# Tuning a nanobody against a Rhodococcus peptidyl-prolyl cis-trans isomerase

The target is a peptidyl-prolyl cis-trans isomerase from Rhodococcus: MLSRKNLLRSVPLALAAVTALTLTGCGSDSASDESTPDASLSAGDLNVQFNGDEPPTLTLPADKPDLAETKITVVAKGDGATVGPNDQVTLEYQGTSWDTGEIFDQSYGRAPATFAPSQVIPGFAQALVGQQVGSKVLAEIPPKDAYGPAGSGSELAGQTLVFLVDIKSVN

The starting nanobody, numbered sequentially along its chain: QVQLVESGGGLVRTGGSLRLSCAASGSSFRILYAKWYRQAPGLQREWIATIGRYGNANYASSVEGRFTGSRENEETVYLYLNNLEPEDTAVYYCEVKFILYRYSYWGQGTQVTVSS

The two are predicted to dock like this:
């Protein structure tokens, strides 16, 4: 006689298909010694290449877009834990100003950064929340989601920023 | 967690000098700017200096020419107080904005007392 039945209805979870991350090299079956980039994206004159532990390479079009809102592009999708807004995320980043064409800050050559997405500027937080660990992300961030309009008290005010982000872990 | 510590306050005679420091720890990001404020008893907090990321600084007219802000490194900001007057007696505070962090951080304050 069964003393107890813990009835767990089989509830099929309708999961959105998660695209598998394919960061491995070229599809050749030959023993190629070619070094394969970690992930890349080309969209017109915008080119992005992640280079593992080395700094990513970014080429920006001369024509800066007039962004109404932060634009997030997933260059490579990870398969790890999902980043929440108050989780401690560890990542590598490179920040480039579209207005000057120069890198204004990056973690490469230093140490990975660790923080909660709720602690950072809104456009950077948007690149993180909901992403899986292992994802490589491009964020194009207008001033309203970064340092505000020109004249608002920051050296980066009025600038459109481009971040390349490599999400390493979440706690 | 990010912590800011002001130091270098004390008692000094009129005409004397002090160096205040604001040291940051626990941030993954570099300092974007630091601001110095002071608050005398019974008065509102007054902005006195801003030091930018590259060490460029600007000052309130009440202290311009006597106070100098600088950065030693990515973690420490100074305010040199020269030719101090009794009216400079106040608690001095630093406010630090780190690059990428949304909010500023404040120290606990350091007392400066200028005697006649």
């Amino acid at each position: 006689m069964l003393s107890r039945k813990n009835l767990l209805r089989s509830v099929p979870l309708a999961l959105a298909a998660v695209t598998a991350l394919t960061l491995t090299g070229c599809g050749s079956d030959s023993a190629s010694d070619e070094s394969t980039p970690d992930a890349s994206l080309s969209a017109g004159d915008l080119n992005v290449q992640f280079n593992g532990d080395e700094p990513p390479t970014l080429t920006l079009p001369a024509d800066k877009p007039d962004l109404a809102e932060t634009k997030i592009t997933v260059v490579a999708k990870g398969d790890g834990a999902t980043v929440g807004p108050n989780d401690q995320v560890t990542l590598e980043y490179q920040g480039t100003s579209w207005d000057t064409g120069e890198i204004f800050d990056q973690s490469y050559g230093r140490a990975p950064a660790t923080f909660a997405p709720s602690q950072v500027i809104p456009g950077f937080a948007q690149a993180l929340v909901g992403q899986q660990v292992g994802s490589k992300v491009l964020a194009e961030i207008p001033p309203k989601d970064a340092y505000g309009p020109a004249g608002s008290g920051s050296e980066l005010a009025g600038q459109t920023l481009v971040f390349l982000v490599d999400i390493k872990s979440v706690n | 967690q990010v912590q800011l510590v002001e130091s270098g306050g004390g008692l000094v005679r009129t005409g004397g000098s002090l160096r205040l420091s604001c040291a940051a720890s626990g941030s993954s990001f570099r300092i974007l700017y630091a601001k110095w404020y002071r608050q005398a008893p019974g008065l509102q907090r007054e902005w006195i200096a801003t030091i930018g990321r590259y060490g460029n600084a600007n000052y309130a007219s009440s202290v311009e020419g006597r106070f100098t802000g600088s950065r030693e490194n990515e973690e420490t900001v100074y305010l040199y107080l020269n030719n101090l007057e009794p009216e400079d007696t106040a608690v001095y505070y630093c406010e630090v904005k780190f690059i990428l962090y949304r909010y500023s951080y404040w120290g606990q304050g350091t007392q400066v007392t200028v005697s006649s």

All structures and binding effects here, however plausible, are computed rather than measured.

## CDR3 and the aromatic pocket

The first candidate mutates the binder's L to N at position 100, and predicted binding is about the same. This CDR3 leucine nestles among target Y93, I121, F124 and F163. Asparagine stays in that pocket, keeps the backbone hydrogen bonds to target I121 and Y147, and adds bonds to Y93 and D105, which may offset the cost of burying a polar group.

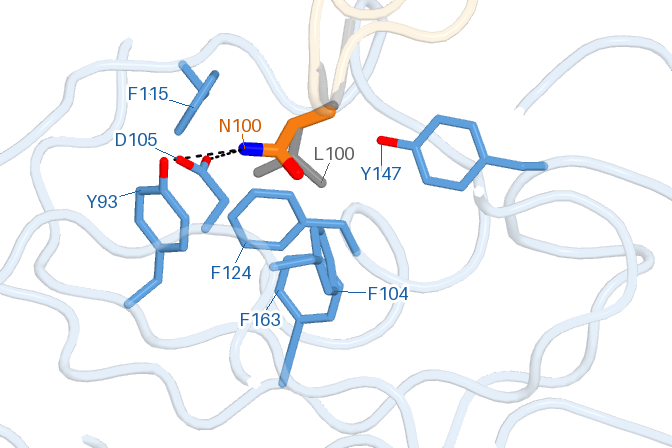
L to N at position 100, with the old side chain gray, the new one orange, and target residues including Y93, D105 and F163 blue. Only one of the repeated predictions is pictured each time, with dashes for its possible hydrogen bonds; a bond that most other predictions lack is treated as absent in the text.

Pairing L to V at position 100 with R to Y at position 102 leaves the modelled interface no better or worse. Valine still occupies the pocket. Tyrosine gives up arginine's hydrogen bond to the target's V120 backbone but lies along V120, I121 and P122.

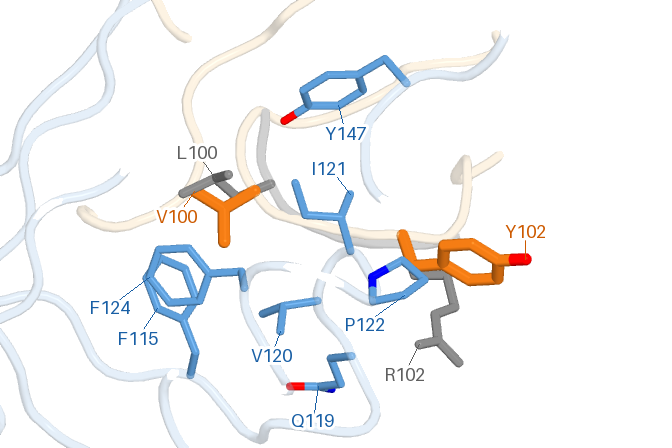
L to V at position 100 and R to Y at position 102, with target V120, I121 and P122.

The next candidate combines S to Q at position 28, F to L at position 29 and L to F at position 100. Predicted binding is weaker. The new phenylalanine reaches the pocket, but CDR1 loosens: residue 28 loses its hydrogen bond to the target's T114 backbone, and residue 29 leaves target Y93, A113, F115 and V120.

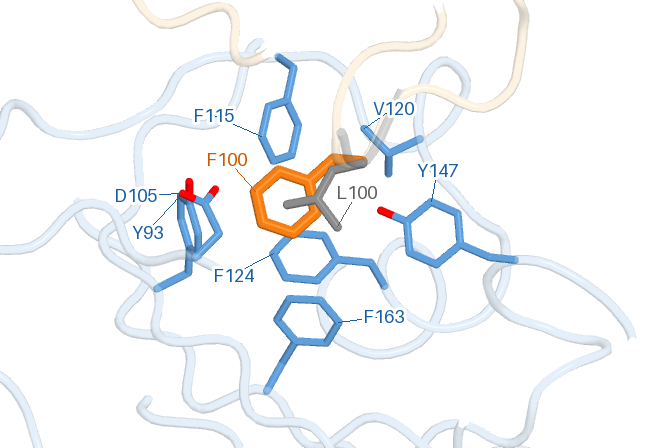
L to F at position 100, with target Y93, V120 and F163.

With Y to S at position 54 and L to F at position 100, predicted binding hardly moves. Serine in CDR2 gives up most contact with target E155, while phenylalanine sits against target Y93, F124 and F163. The pocket apparently accepts the ring, suggesting that the previous loss comes from CDR1.

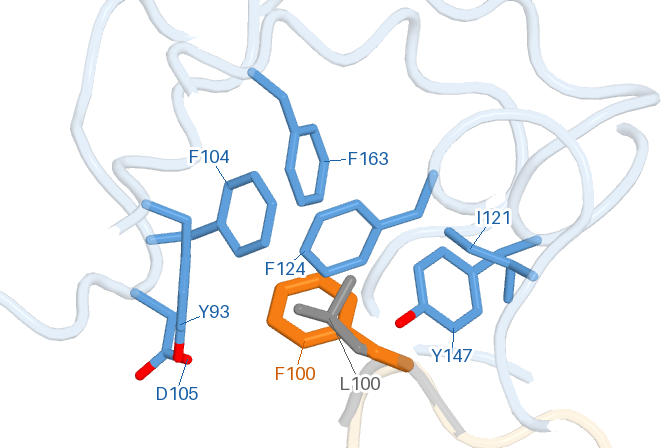
L to F at position 100, with target Y93, F104, F124 and F163.

## The surface around target D105 and E155

Together, L to V at position 32 and I to S at position 99 are expected to hurt. Residue 32 shifts from target Y147 to E155. Serine hydrogen-bonds to target D105 but loses isoleucine's contact with F104. Shrinking both side chains may sacrifice more nonpolar contact than the new bond repays.

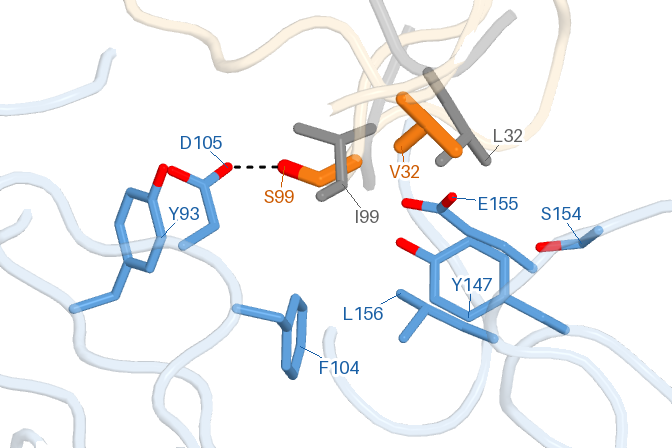
I to S at position 99 and L to V at position 32, with target F104, D105, Y147 and E155.

Another candidate carries Y to P at position 33, R to N at position 53 and L to F at position 100, and the modelled interface deteriorates sharply. In the incumbent, binder R53 bonds to the target's F104 backbone and forms a salt bridge with E155. The candidate cannot be placed reliably, so its contacts offer no explanation. Losing the arginine or distorting CDR1 with proline are possible causes.

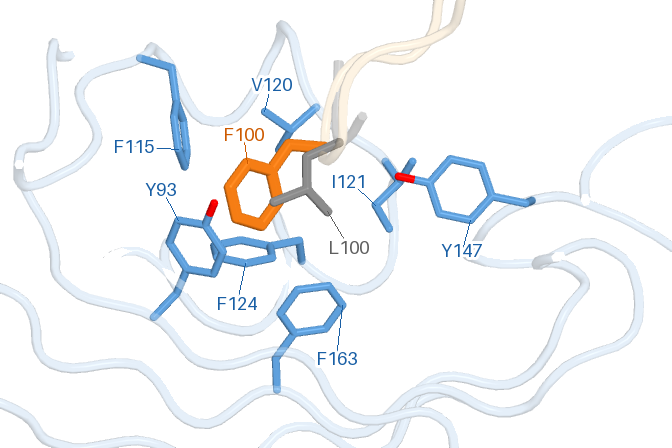
L to F at position 100, with target Y93, F115 and F124.

Combining L to N at position 32, I to D at position 99 and R to Y at position 102 is predicted to destabilize the complex greatly. Aspartate puts a negative charge beside target D105, a likely source of repulsion. Asparagine trades target Y147 for a hydrogen bond to S154, and binder R53 loses its salt bridge. Tyrosine keeps the backbone bond to target Q119 and, having been tolerated earlier, is less suspect.

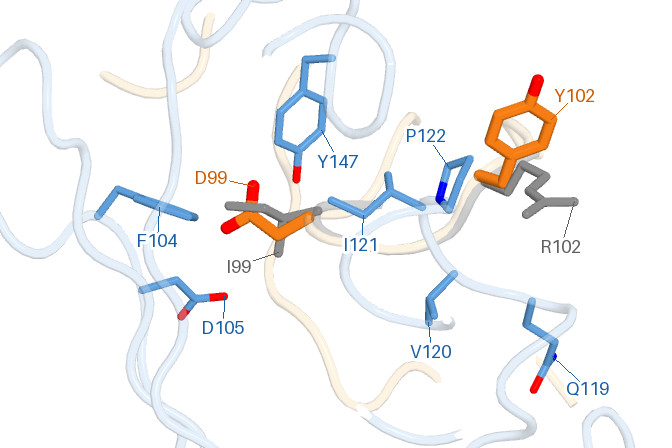
R to Y at position 102 and I to D at position 99, with target D105, Q119 and P122.

With G to N at position 52 and Y to D at position 103, predicted binding is stronger. Asparagine rests against target E155, which glycine only grazes, while aspartate makes no lasting contact. Nearby, binder R53 gains a salt bridge and Y54 a hydrogen bond to target E102. A better-seated CDR2 may explain the gain, though neither mutation is tested alone. This candidate replaces the starting design as the incumbent.

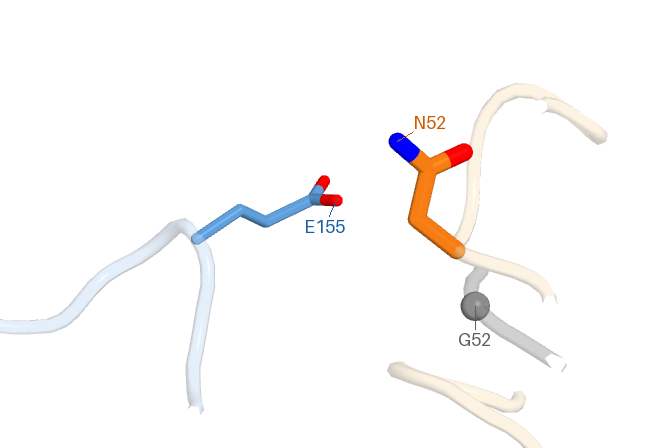
G to N at position 52, with target E155.

The modelled interface deteriorates under N to D at position 52, R to K at position 53 and R to I at position 102. Aspartate brings its negative charge close to target E155, and lysine lacks arginine's salt bridges to E102 and E155. Isoleucine preserves the backbone bond to target Q119, so a poorer charge match in CDR2 seems the likelier cause.

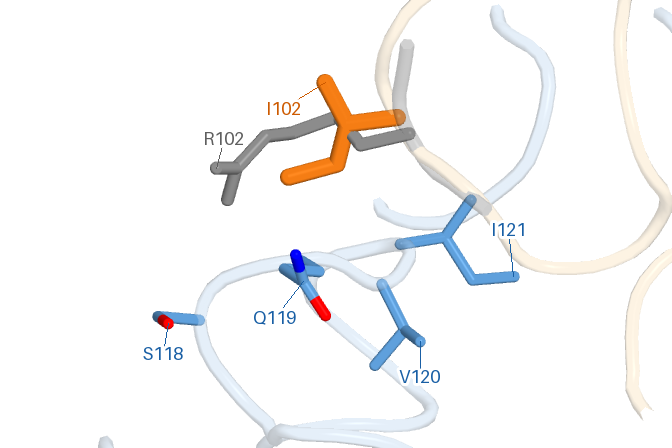
R to I at position 102, with target S118, Q119 and V120.

## The CDR3 flanks and neighbouring CDR1

On its own, R to K at position 102 makes little difference to predicted binding. Lysine keeps the hydrogen bonds to the backbone of target S118 and Q119 and the contact with V120, so the two long, basic side chains appear interchangeable. The incumbent retains arginine.

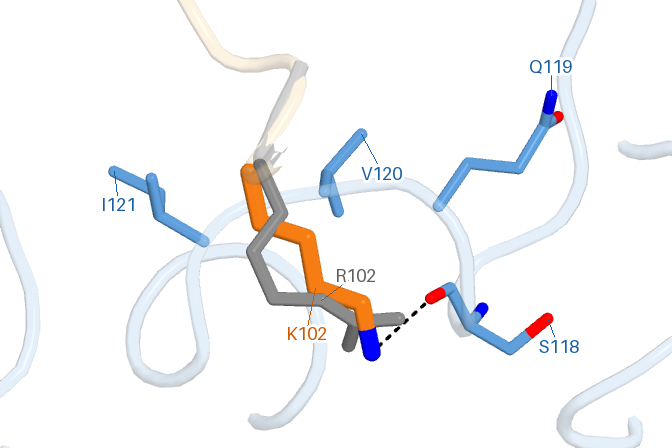
R to K at position 102, with target S118, Q119 and V120.

Mutating I to Y at position 99 is predicted to stabilize the complex. Tyrosine touches target F104 and D105, as isoleucine does, but its broad ring may cover them better. Binder L100 and Y101 also gain contact with target F115, although binder F29 slips away from Y93 and A113. Y99 is carried forward in the new incumbent.

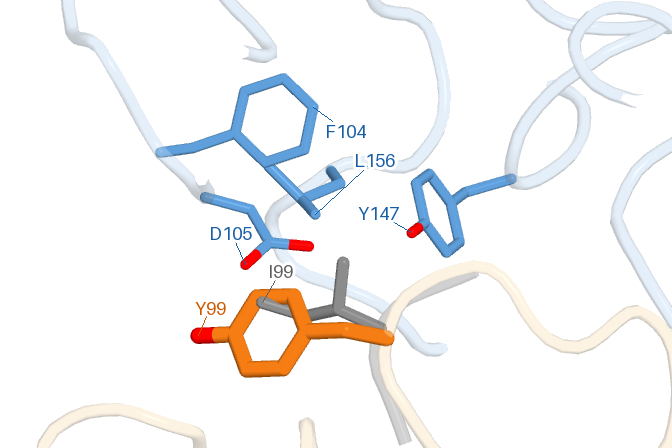
I to Y at position 99, with target F104 and D105.

Next comes Y to F at position 101, with predicted binding essentially unchanged. Either ring lies against target F115 and Q119, which suggests that the hydroxyl contributes little.

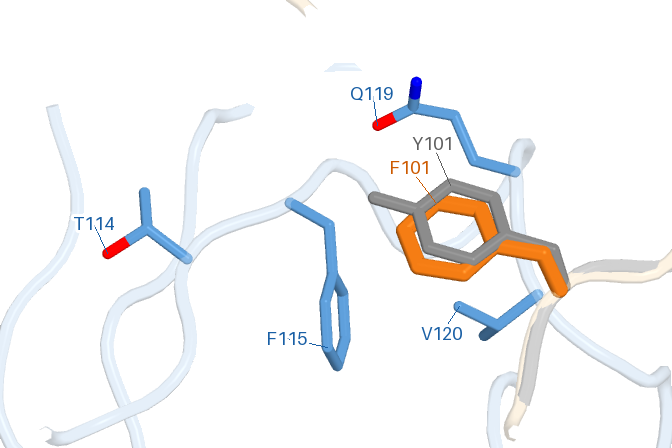
Y to F at position 101, with target F115 and Q119.

A candidate with S to N at position 28 and Y to E at position 101 has weaker predicted binding. Asparagine touches target A113 but loses serine's bond to the T114 backbone. Glutamate only brushes target F115 and Q119, where the ring had settled. Either loss could be responsible.

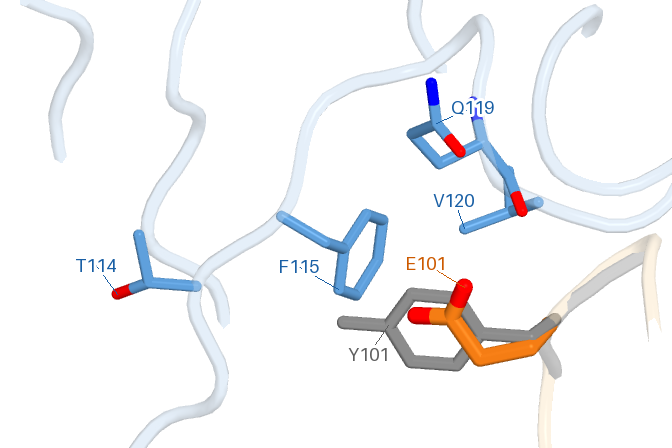
Y to E at position 101, with target F115, Q119 and V120.

Taken together, F to V at position 29, F to L at position 98 and R to K at position 102 are expected to help. Residues 29 and 98 have little target contact before or after. Lysine adds a bond to the target's S118 backbone and touches I121, while binder S27 gains a bond to the T114 backbone and binder Y99 loses contact with F104. Since lysine alone was neutral in an earlier incumbent, the smaller side chains may let the loops settle, but no single cause is established. All three mutations enter the incumbent.

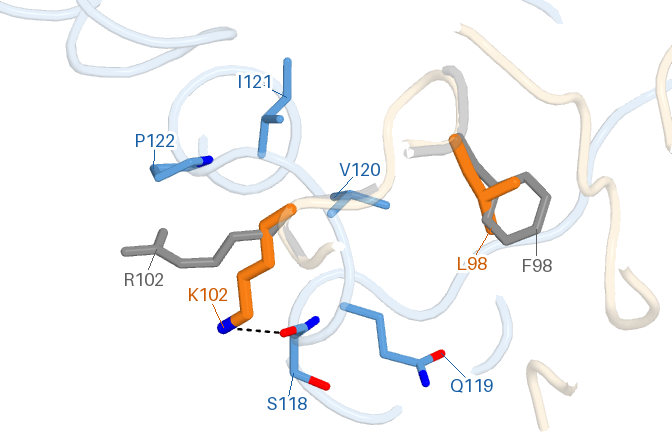
R to K at position 102 and F to L at position 98, with target S118, Q119 and I121.

## CDR2 and the acidic rim

Changing Y to K at position 54 leaves predicted binding level. Tyrosine only skims target E102 in this incumbent, and lysine only skims E155, so the added charge finds no firm partner.

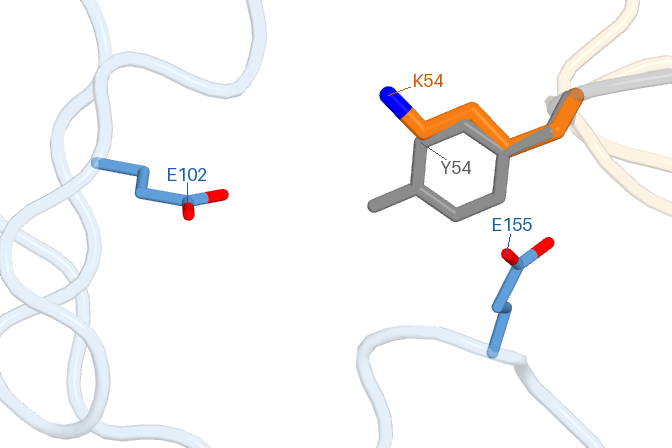
Y to K at position 54, with target E102 and E155.

Mutating N to R at position 52 is expected neither to help nor to hurt. Arginine keeps the contact with target E155 and adds a salt bridge to it, perhaps offset by the cost of desolvating and ordering a long side chain. The incumbent stays.

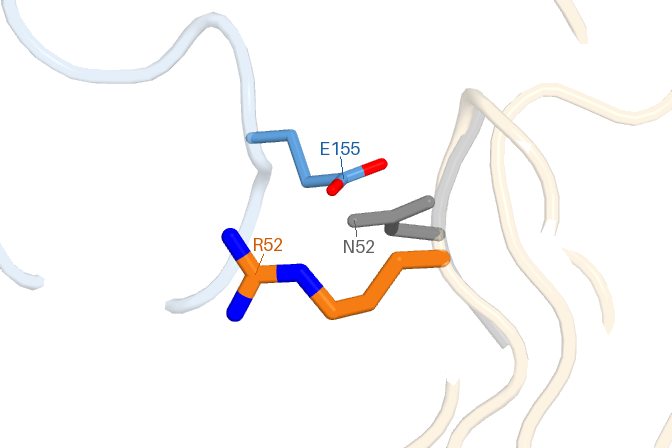
N to R at position 52, with target E155.

## The whole interface

The best design carries F to V at position 29, G to N at position 52, F to L at position 98, I to Y at position 99, R to K at position 102 and Y to D at position 103. Its predicted binding is far stronger than the starting design's, and its interface is modelled with confidence.

Its sequence: QVQLVESGGGLVRTGGSLRLSCAASGSSVRILYAKWYRQAPGLQREWIATINRYGNANYASSVEGRFTGSRENEETVYLYLNNLEPEDTAVYYCEVKLYLYKDSYWGQGTQVTVSS

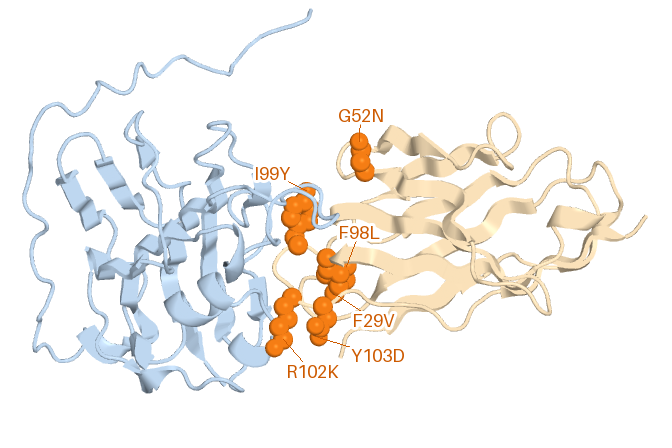
The final complex, with the target pale blue, the binder pale orange and side chains that differ from the start as orange spheres.

The predictions favor a binder whose CDR3 backbone bonds to target Q119, I121 and Y147, with L100 in the aromatic pocket, though other side chains are tolerated there. Around it, they favor tyrosine at 99, an aromatic ring at 101 and lysine or arginine at 102.

In CDR1, the favored pattern is a small S28 beside target T114, R30 paired with target D105, and a nonpolar L32 against target Y147. In CDR2, it is asparagine or arginine at 52 and arginine at 53, facing the target's acidic E155 and E102. The predictions argue against acidic residues at binder positions 52, 99 and 101, and against replacing S28, L32 or R53, although these warnings all come from combined mutations.